# Mutating a nanobody against the chaperone DnaJ

The target is the molecular chaperone DnaJ from an unclassified Thalassotalea, possibly just one domain of it.

Target sequence: MNKYRLVLVTFSLFTALSANAKTSIGYDSVESALTALKSKQGAQFSQQGGWTIVAEQEDGDYVLWSFTPTEHDAHPAAVKRKIVEKDKQIHIEMTALCQASKSQCDALIEEFKLLNDKIRQSMSQQ

Starting nanobody: QVQLQESGGGLVQAGGSLRLSCAASGNTLGLYLIGWYRQAPGKEREFVAAITSGGGTNYADSVKGRFTISRDNAKNTVYLQMNSLKPEDTAVYYCASLLFTYWGQGTQVTVSS

Backbone model:
Amino acid sequence: MNKYRLVLVTFSLFTALSANAKTSIGYDSVESALTALKSKQGAQFSQQGGWTIVAEQEDGDYVLWSFTPTEHDAHPAAVKRKIVEKDKQIHIEMTALCQASKSQCDALIEEFKLLNDKIRQSMSQQ
Amino acid sequence: QVQLQESGGGLVQAGGSLRLSCAASGNTLGLYLIGWYRQAPGKEREFVAAITSGGGTNYADSVKGRFTISRDNAKNTVYLQMNSLKPEDTAVYYCASLLFTYWGQGTQVTVSS
């Protein structure tokens, strides 16, 4: 009579639920966005009025990041604007991550909406 | 830092022409979307013309057909050709990177009657 060996190894594979939910800007925090951009080839940095401005390209479209200075009421915040030129018209796709109070973040977003409206008016037909 | 330098202003008689220049120094990020604005004494700054890196243009109604905005990417320079000038075109003219909200120092244009 031949006996076969039955070896039962139960291996419980726990799939870890990732808590890395992407925000609308594609990063978990303002700091992680800035850190990633600092290591990105082709990203170009400048300072304007204490703001950190980063320019890059995504799929041939111009992308502009604006990072608040420390003294800004909405700090820390990152505003990402993707500029799409189609049929000689400009479309601005804006996303933001703002880690301050709701009222301070809402004020920041309104400021950028007004800026974007002025840019669209400058580039629209009259 | 990107800096924008306006030039080409001056005094001209009505019906005359001037060409303004907006040159970028440093990197070229400031030239993606360039606008010209003007401000007369006691008035708010008003839009004149804008140009994209792809060459799309827009003009205020008050200057259409008289002014032409253009760019020379090899020179990192944007131009405003101003023809058929009128006394009401008298102002300080500013170039700006519209995405950075950065302004040049301005160049005076004075059109005498």

All structures here are computed, and each change in binding is a prediction based on the modelled interface, not a measurement. Numbering runs sequentially along each chain rather than following an antibody scheme, and mutations always refer to the nanobody.

The starting design spans the target's strands and a helix. CDR1 and CDR3 rest on strand residues, including target A55, Y62, L64 and I83, while CDR2 reaches target E85 and the helix end at M123. Framework residues Y37 and F47 meet target S122. This design is the current lead to begin with.

## Candidate 1: T52P+N58F+L99I

In CDR2, T52 hydrogen-bonds to target E85 and N58 to the backbone of target S122 and S124. L99 in CDR3 lies against target L64 and I83, its backbone bonded to target R81.

The candidate ranks lower, and its placement is uncertain. Proline and phenylalanine cannot make those side-chain hydrogen bonds, a plausible cost.

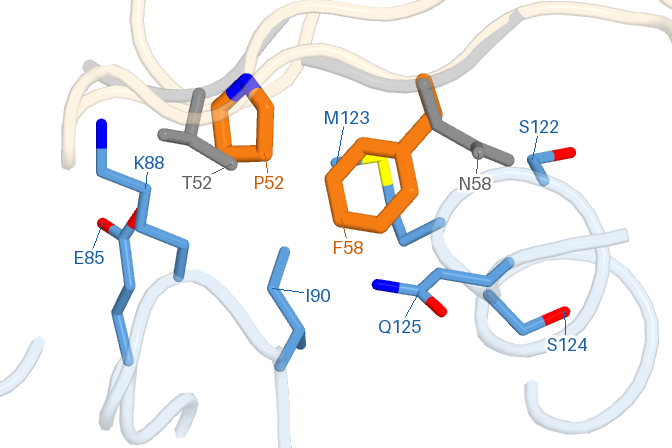
N58F and T52P, overlaid on the earlier pose near target E85, S122 and M123, with old side chains gray, new ones orange and target residues blue. In every panel, a dashed line is a polar contact in that particular model; the discussion ignores those that don't recur across predictions.

## Candidate 2: Y32F+A50F

Y32 in CDR1 contacts target Y62 and I83, and A50 in CDR2 touches target M123.

Predicted affinity is lower, with no reliable pose. A ring may crowd alanine's small space, though the missing tyrosine hydroxyl could also matter.

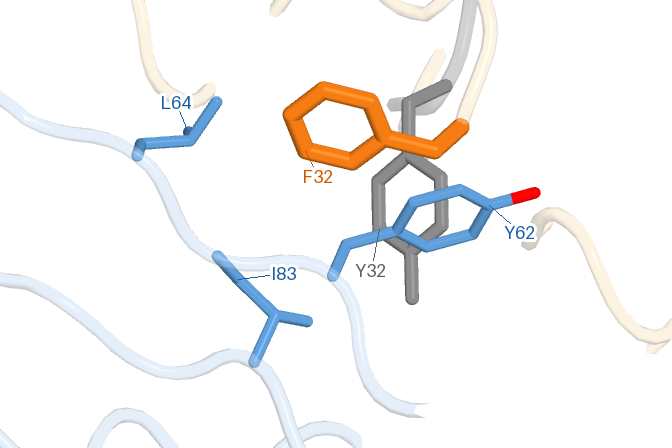
Y32F beside target Y62, L64 and I83.

## Candidate 3: L29F+I34V

Both positions are in CDR1. L29 rests on target Q44 and A55, while I34 has no consistent contact.

The modelled interaction gets stronger, making this the current lead. F29 keeps both partners and adds target Y62, and binder T52 gains target M123. V34 stays off the interface, so the broader ring is the likelier contributor.

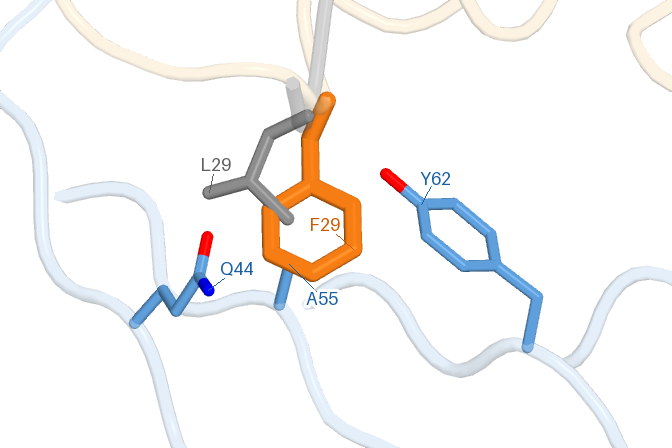
L29F with target Q44, A55 and Y62.

## Candidate 4: G56N

G56 in CDR2 only grazes target E85 and M123.

The ranking is essentially unchanged, so the current lead stands. N56 hydrogen-bonds to target E85, but lost packing may offset that: binder L98 leaves target I119, and L33 trades target I90 for M123.

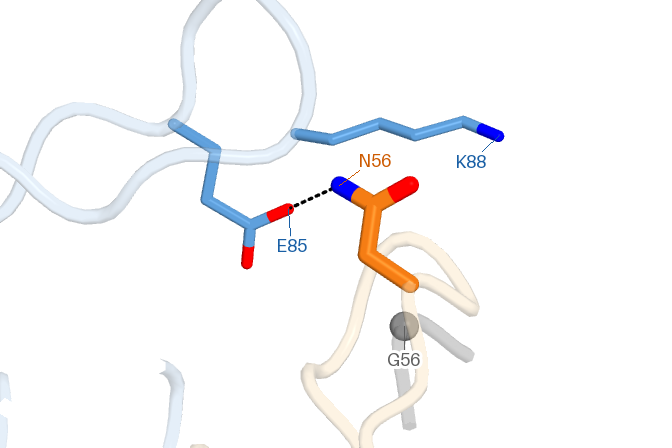
G56N near target E85 and K88.

## Candidate 5: F29S+L98Q+L99D

F29 covers target Q44, A55 and Y62. In CDR3, L98 contacts target I119, and L99 contacts target Y62 and I83.

Predicted affinity is far lower, and the model cannot place the nanobody with confidence. Three hydrophobic side chains become polar at once, probably stripping away packing and leaving a charge against a greasy surface.

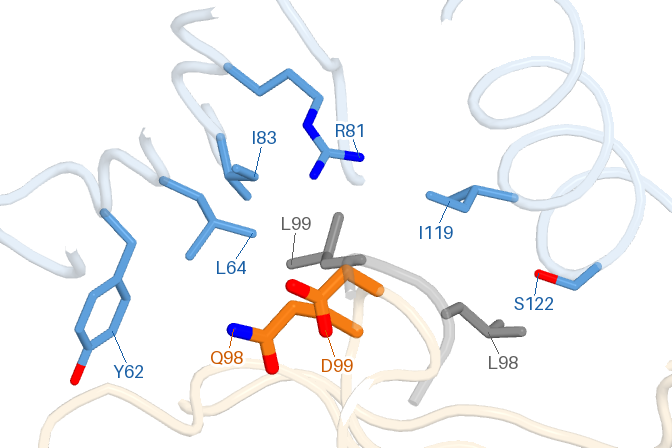
L99D and L98Q near target Y62, I83 and I119.

## Candidate 6: A50F+G56D+L99S

A50 touches target M123, G56 brushes target E85 and M123, and L99 sits on target Y62 and I83.

This candidate ranks far lower and has no dependable pose. Crowding at 50, repulsion between binder D56 and target E85, and lost hydrophobic surface at 99 are all possible causes.

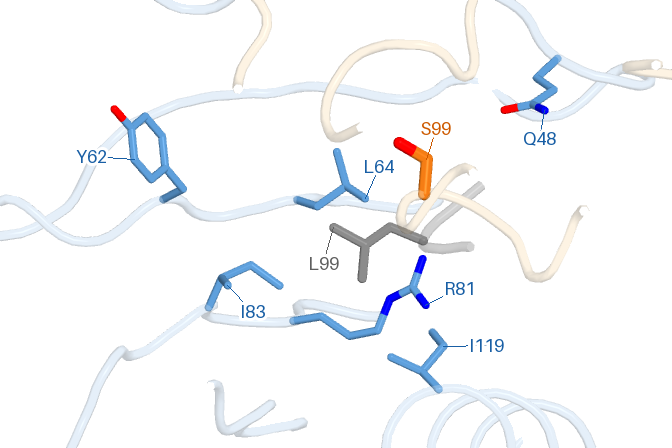
L99S among target Y62, L64, R81 and I83.

## Candidate 7: G30L

G30 in CDR1 has no lasting contact with the target.

Predicted affinity is higher, and G30L joins the current lead. L30 makes no stable contact either, but binder N27 now leans on target Q44 and T28 hydrogen-bonds to it, while T101 loses target L115. Replacing a flexible glycine may favor a loop shape that presents its neighbors better.

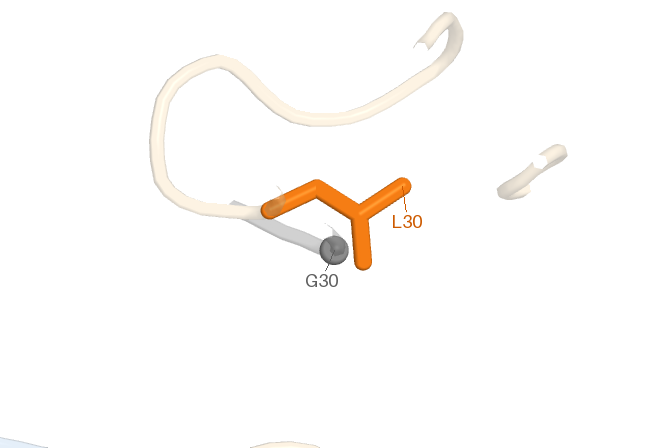
G30L, with no target residue close enough to be drawn.

## Candidate 8: S53R+G54S+G56L

In CDR2, S53 skims target E85, the backbone of G54 bonds to it, and G56 lightly touches target E85 and K88.

The candidate ranks higher and becomes the current lead. S54 hydrogen-bonds to target E85, L56 packs against target K88 and M123, and R53 remains marginal. The new CDR2 contacts seem to outweigh losses elsewhere, including binder Y37's bond to target S122, but no mutation can be credited alone.

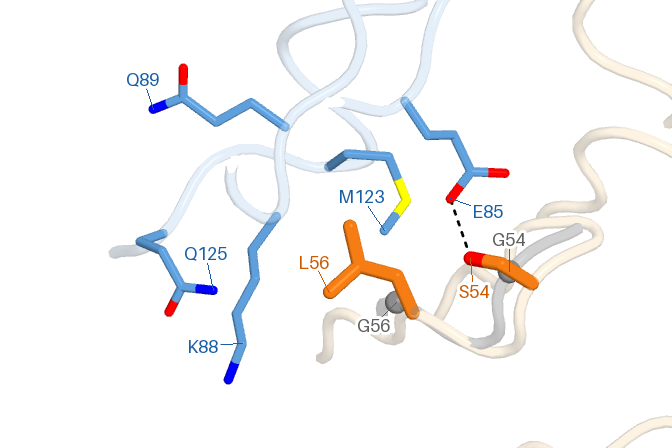
G56L and G54S near target E85, K88 and M123.

## Candidate 9: A50V+S54K+L98V

A50 now rests on target S122, S54 bonds to target E85, and L98 grazes target I119 and S122.

The modelled interaction gets weaker. K54 forms a salt bridge with target D61, and both valines reach target M123. However, the hydrogen bond from 54 to target E85 goes, as does binder N58's bond to the backbone of target S122. Added bulk at 50 may disturb the fit against the helix.

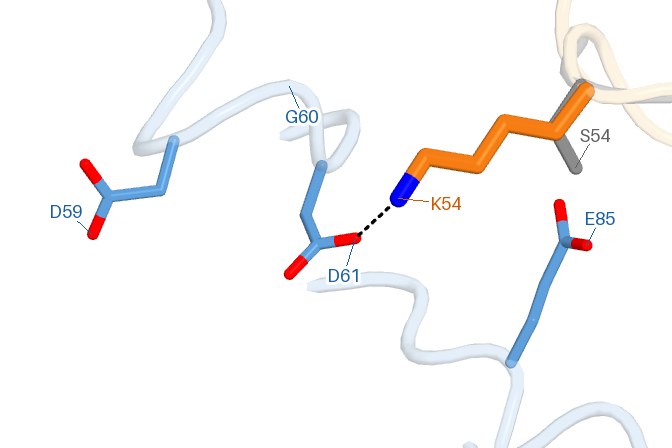
S54K near target D61 and E85, with the old binder overlaid on the new pose.

## Candidate 10: A50L+S54P+L99V

A50 contacts target S122, S54 bonds to target E85, and L99 spans target Y62, I83 and I119.

Predicted affinity drops steeply, and no trustworthy pose emerges. Leucine could crowd the helix, proline removes a hydrogen-bond donor, and valine shortens the reach of position 99.

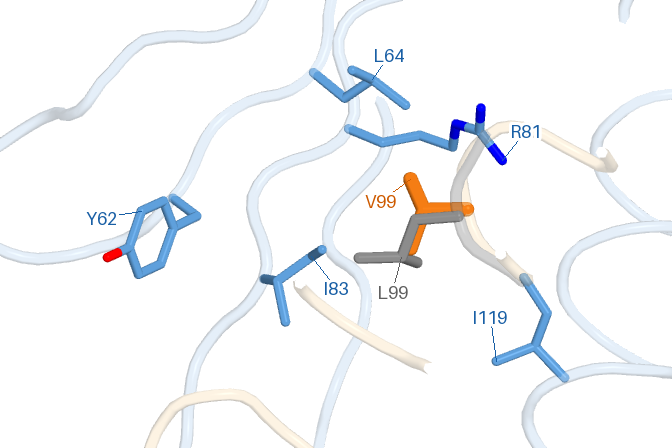
L99V near target Y62, I83 and I119.

## Candidate 11: F29L+A50Y+L98M

F29 lies on target A55, E56 and Y62. A50 touches target S122, and L98 brushes target I119 and S122.

The result ranks far lower. The nanobody shifts: L29 moves to target Q57, Y50 meets target M123, and M98 lands on target A55, Y62 and L64. Binder T28 loses its bonds to target Q44. Accommodating tyrosine at 50 may force this rearrangement, though the other mutations could contribute.

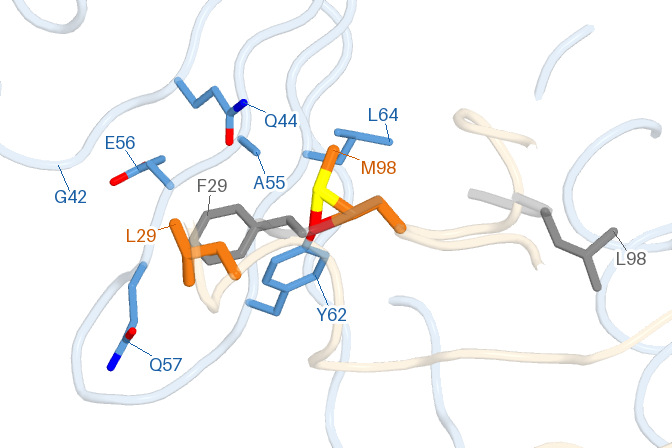
F29L and L98M near target A55, Q57, Y62 and L64.

## Candidate 12: S54F+L99V

S54 hydrogen-bonds to target E85. L99 contacts target Y62, I83 and I119, with a backbone bond to target R81.

The modelled interaction gets much weaker. F54 merely leans on target E85, and V99 keeps the backbone bond but swaps target I119 for L64. A nonpolar ring probably suits the carboxylate poorly and valine may pack less fully, yet these modest contact changes hardly explain so large a fall.

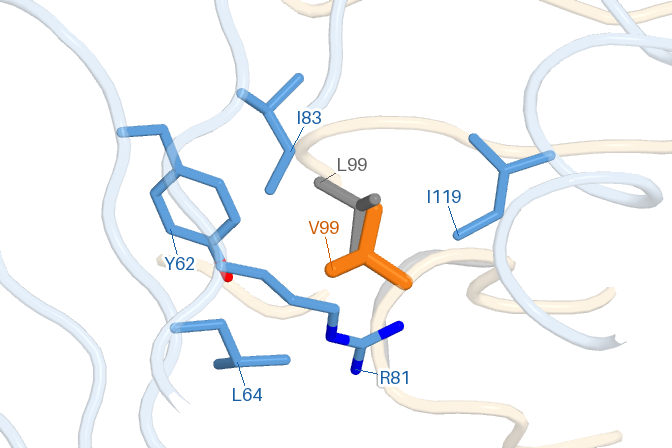
L99V with target Y62, L64, R81 and I83.

## Candidate 13: L33I

L33 in CDR1 rests against target M123.

On its own, this mutation ranks lower. I33 contacts target I90 instead. Binder Y37 regains its bond to target S122, but N27, F29 and A50 each lose a contact. Branching nearer the backbone may nudge this version of CDR1 out of position.

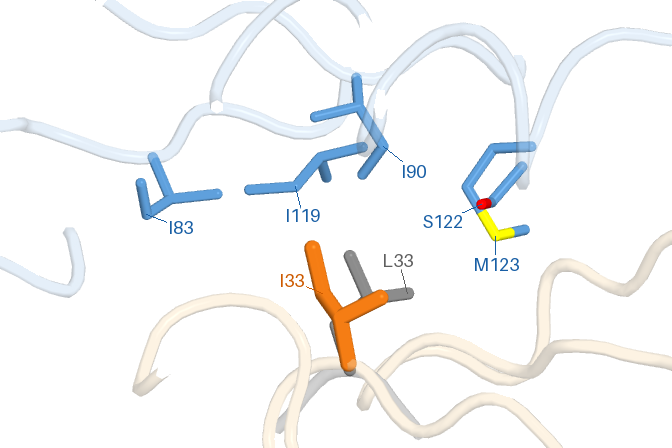
L33I near target I90 and M123.

## Candidate 14: L31T+F100I+T101D

L31 in CDR1 has no regular partner. In CDR3, F100 covers target I53 and L64, and the backbones of F100 and T101 both bond to target Q48.

Predicted affinity rises, and all three mutations enter the current lead. D101 contacts target L115 and forms a salt bridge with target K118. I100 packs on target Q48 and I53, while T31 stays off the interface. Binder F29 gains target S46 and I53, though T28 releases target Q44. The charge pair and the repacking may both help.

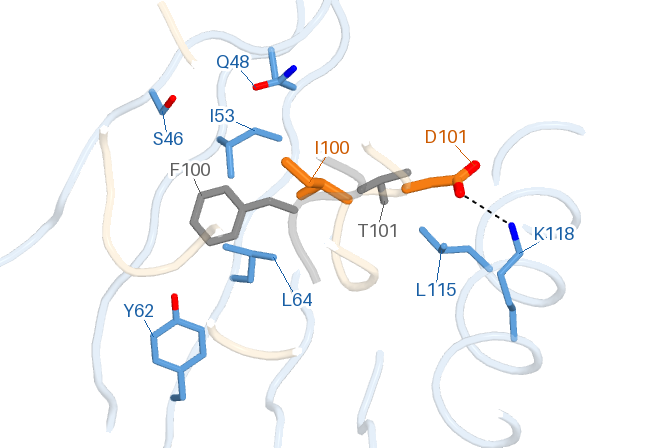
F100I and T101D near target Q48, I53, L115 and K118.

## Candidate 15: T57I+Y59L

In CDR2, T57 just reaches target M123, and Y59 has no persistent contact.

Predicted affinity holds level, and neither mutation is kept. I57 still only grazes target M123, and L59 brushes target Q126. Both positions seem too peripheral for these swaps to matter.

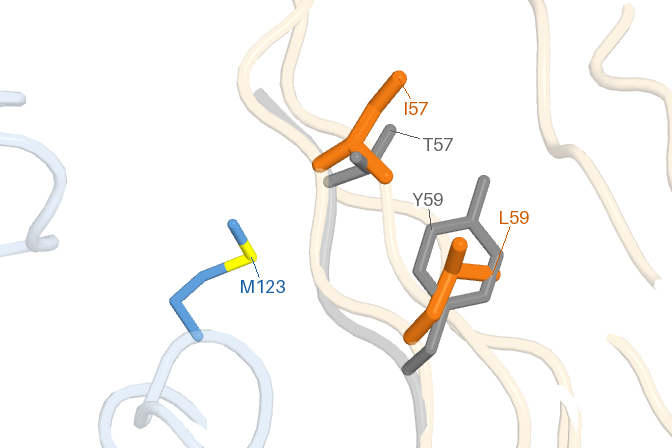
T57I and Y59L near target M123.

## Candidate 16: L56K+N58F+Y59F

L56 contacts target K88 and M123, N58 bonds to the backbone of target S122 and S124, and Y59 sits off the interface.

The candidate ranks lower. K56 lies against target E85 and K88 without a salt bridge, F58 packs on target Q89, I90 and M123, and F59 skims target Q126. The ring's packing probably cannot replace asparagine's hydrogen bonds at the helix end, and position 56 also loses target M123.

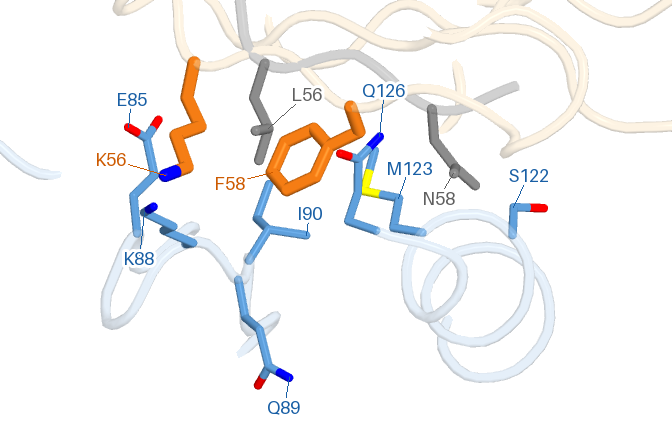
N58F and L56K near target K88, I90, S122 and M123.

## Candidate 17: F29H+L33I+S54R

F29 contacts target S46, I53, A55, Y62 and L64. L33 touches target I119 and M123, and S54 bonds to target E85.

The modelled interaction gets stronger, giving a new current lead. H29 packs on target Q44 and A55, hydrogen-bonds to target S46, and bonds through its backbone to target Y62. Histidine's polar ring may suit this partly polar strand surface. R54 lies along target E85 and bonds to the backbone of target G60, while I33 keeps target M123. Since L33I ranked lower alone, either the other mutations outweigh it or its effect depends on its surroundings.

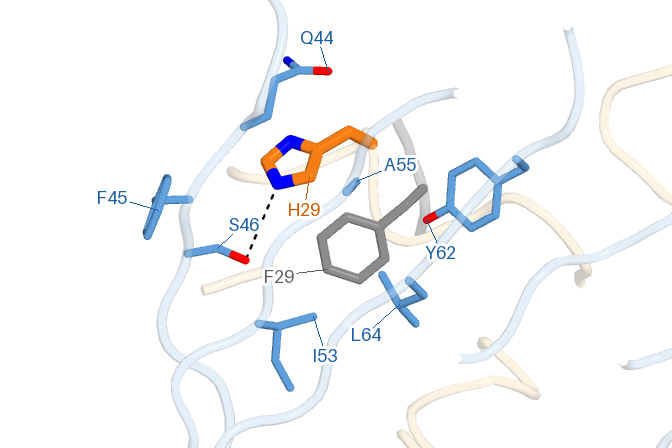
F29H near target Q44, S46, A55 and Y62.

## Candidate 18: N27S+I51L+L99Y

N27 in CDR1 contacts target S46, and I51 in CDR2 grazes target M123. L99 sits on target Y62, L64 and I83.

Predicted affinity is far lower. S27 and L51 make only glancing contacts. Y99 adds hydrogen bonds to the backbone of target L64 and R81 but no longer packs on target Y62. Binder Q1 and V2 lose target Q48, and H29 loses its bond to target S46. The larger ring may displace CDR1, or the shorter S27 may loosen it.

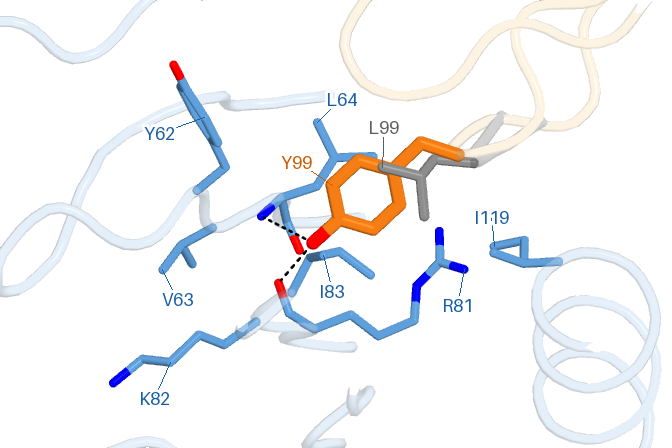
L99Y among target Y62, L64, R81 and I83.

## The resulting design

Candidate 17 is the best overall, ranking far higher than the start with a confidently predicted interface. Relative to the start, it carries L29H+G30L+L31T+L33I+I34V+S53R+G54R+G56L+F100I+T101D.

Final sequence: QVQLQESGGGLVQAGGSLRLSCAASGNTHLTYIVGWYRQAPGKEREFVAAITRRGLTNYADSVKGRFTISRDNAKNTVYLQMNSLKPEDTAVYYCASLLIDYWGQGTQVTVSS

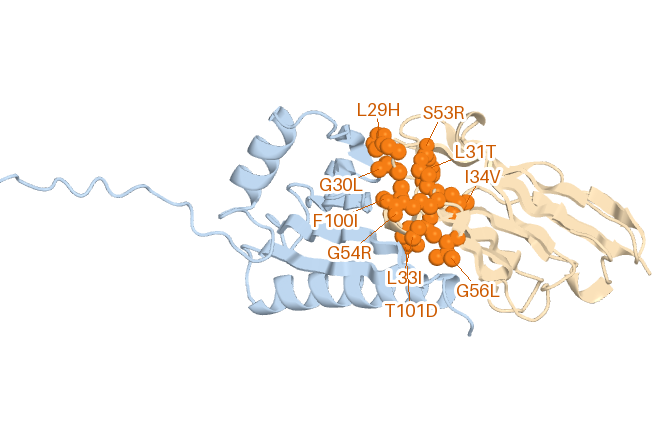
The whole final complex, with the target pale blue, the binder pale orange and side chains that differ from the start as orange spheres.

## What this target wants

On the strands, the predictions favor leucine at binder position 99, packed on target Y62, L64 and I83 with a backbone bond to R81. They also favor a ring at binder 29, phenylalanine or histidine, near target A55, with Y32 retained against target Y62 and I83. Leucine is preferred to glycine at binder 30, apparently for loop shape.

Around target E85, the predictions favor hydrogen-bond donors: binder T52, with serine or arginine at 54. At the helix end, they favor a small A50, a hydrophobic L56 against target M123, and N58 bonding to the target backbone. Binder I100 and D101 suit target Q48 and L115, although D101's salt bridge to target K118 is absent from the final model.

The changes to avoid are enlarging binder A50, replacing L99, putting phenylalanine at 58, and putting proline or phenylalanine at 54. Every candidate carrying one of these ranks lower, but always alongside other mutations, so their individual costs remain inferences.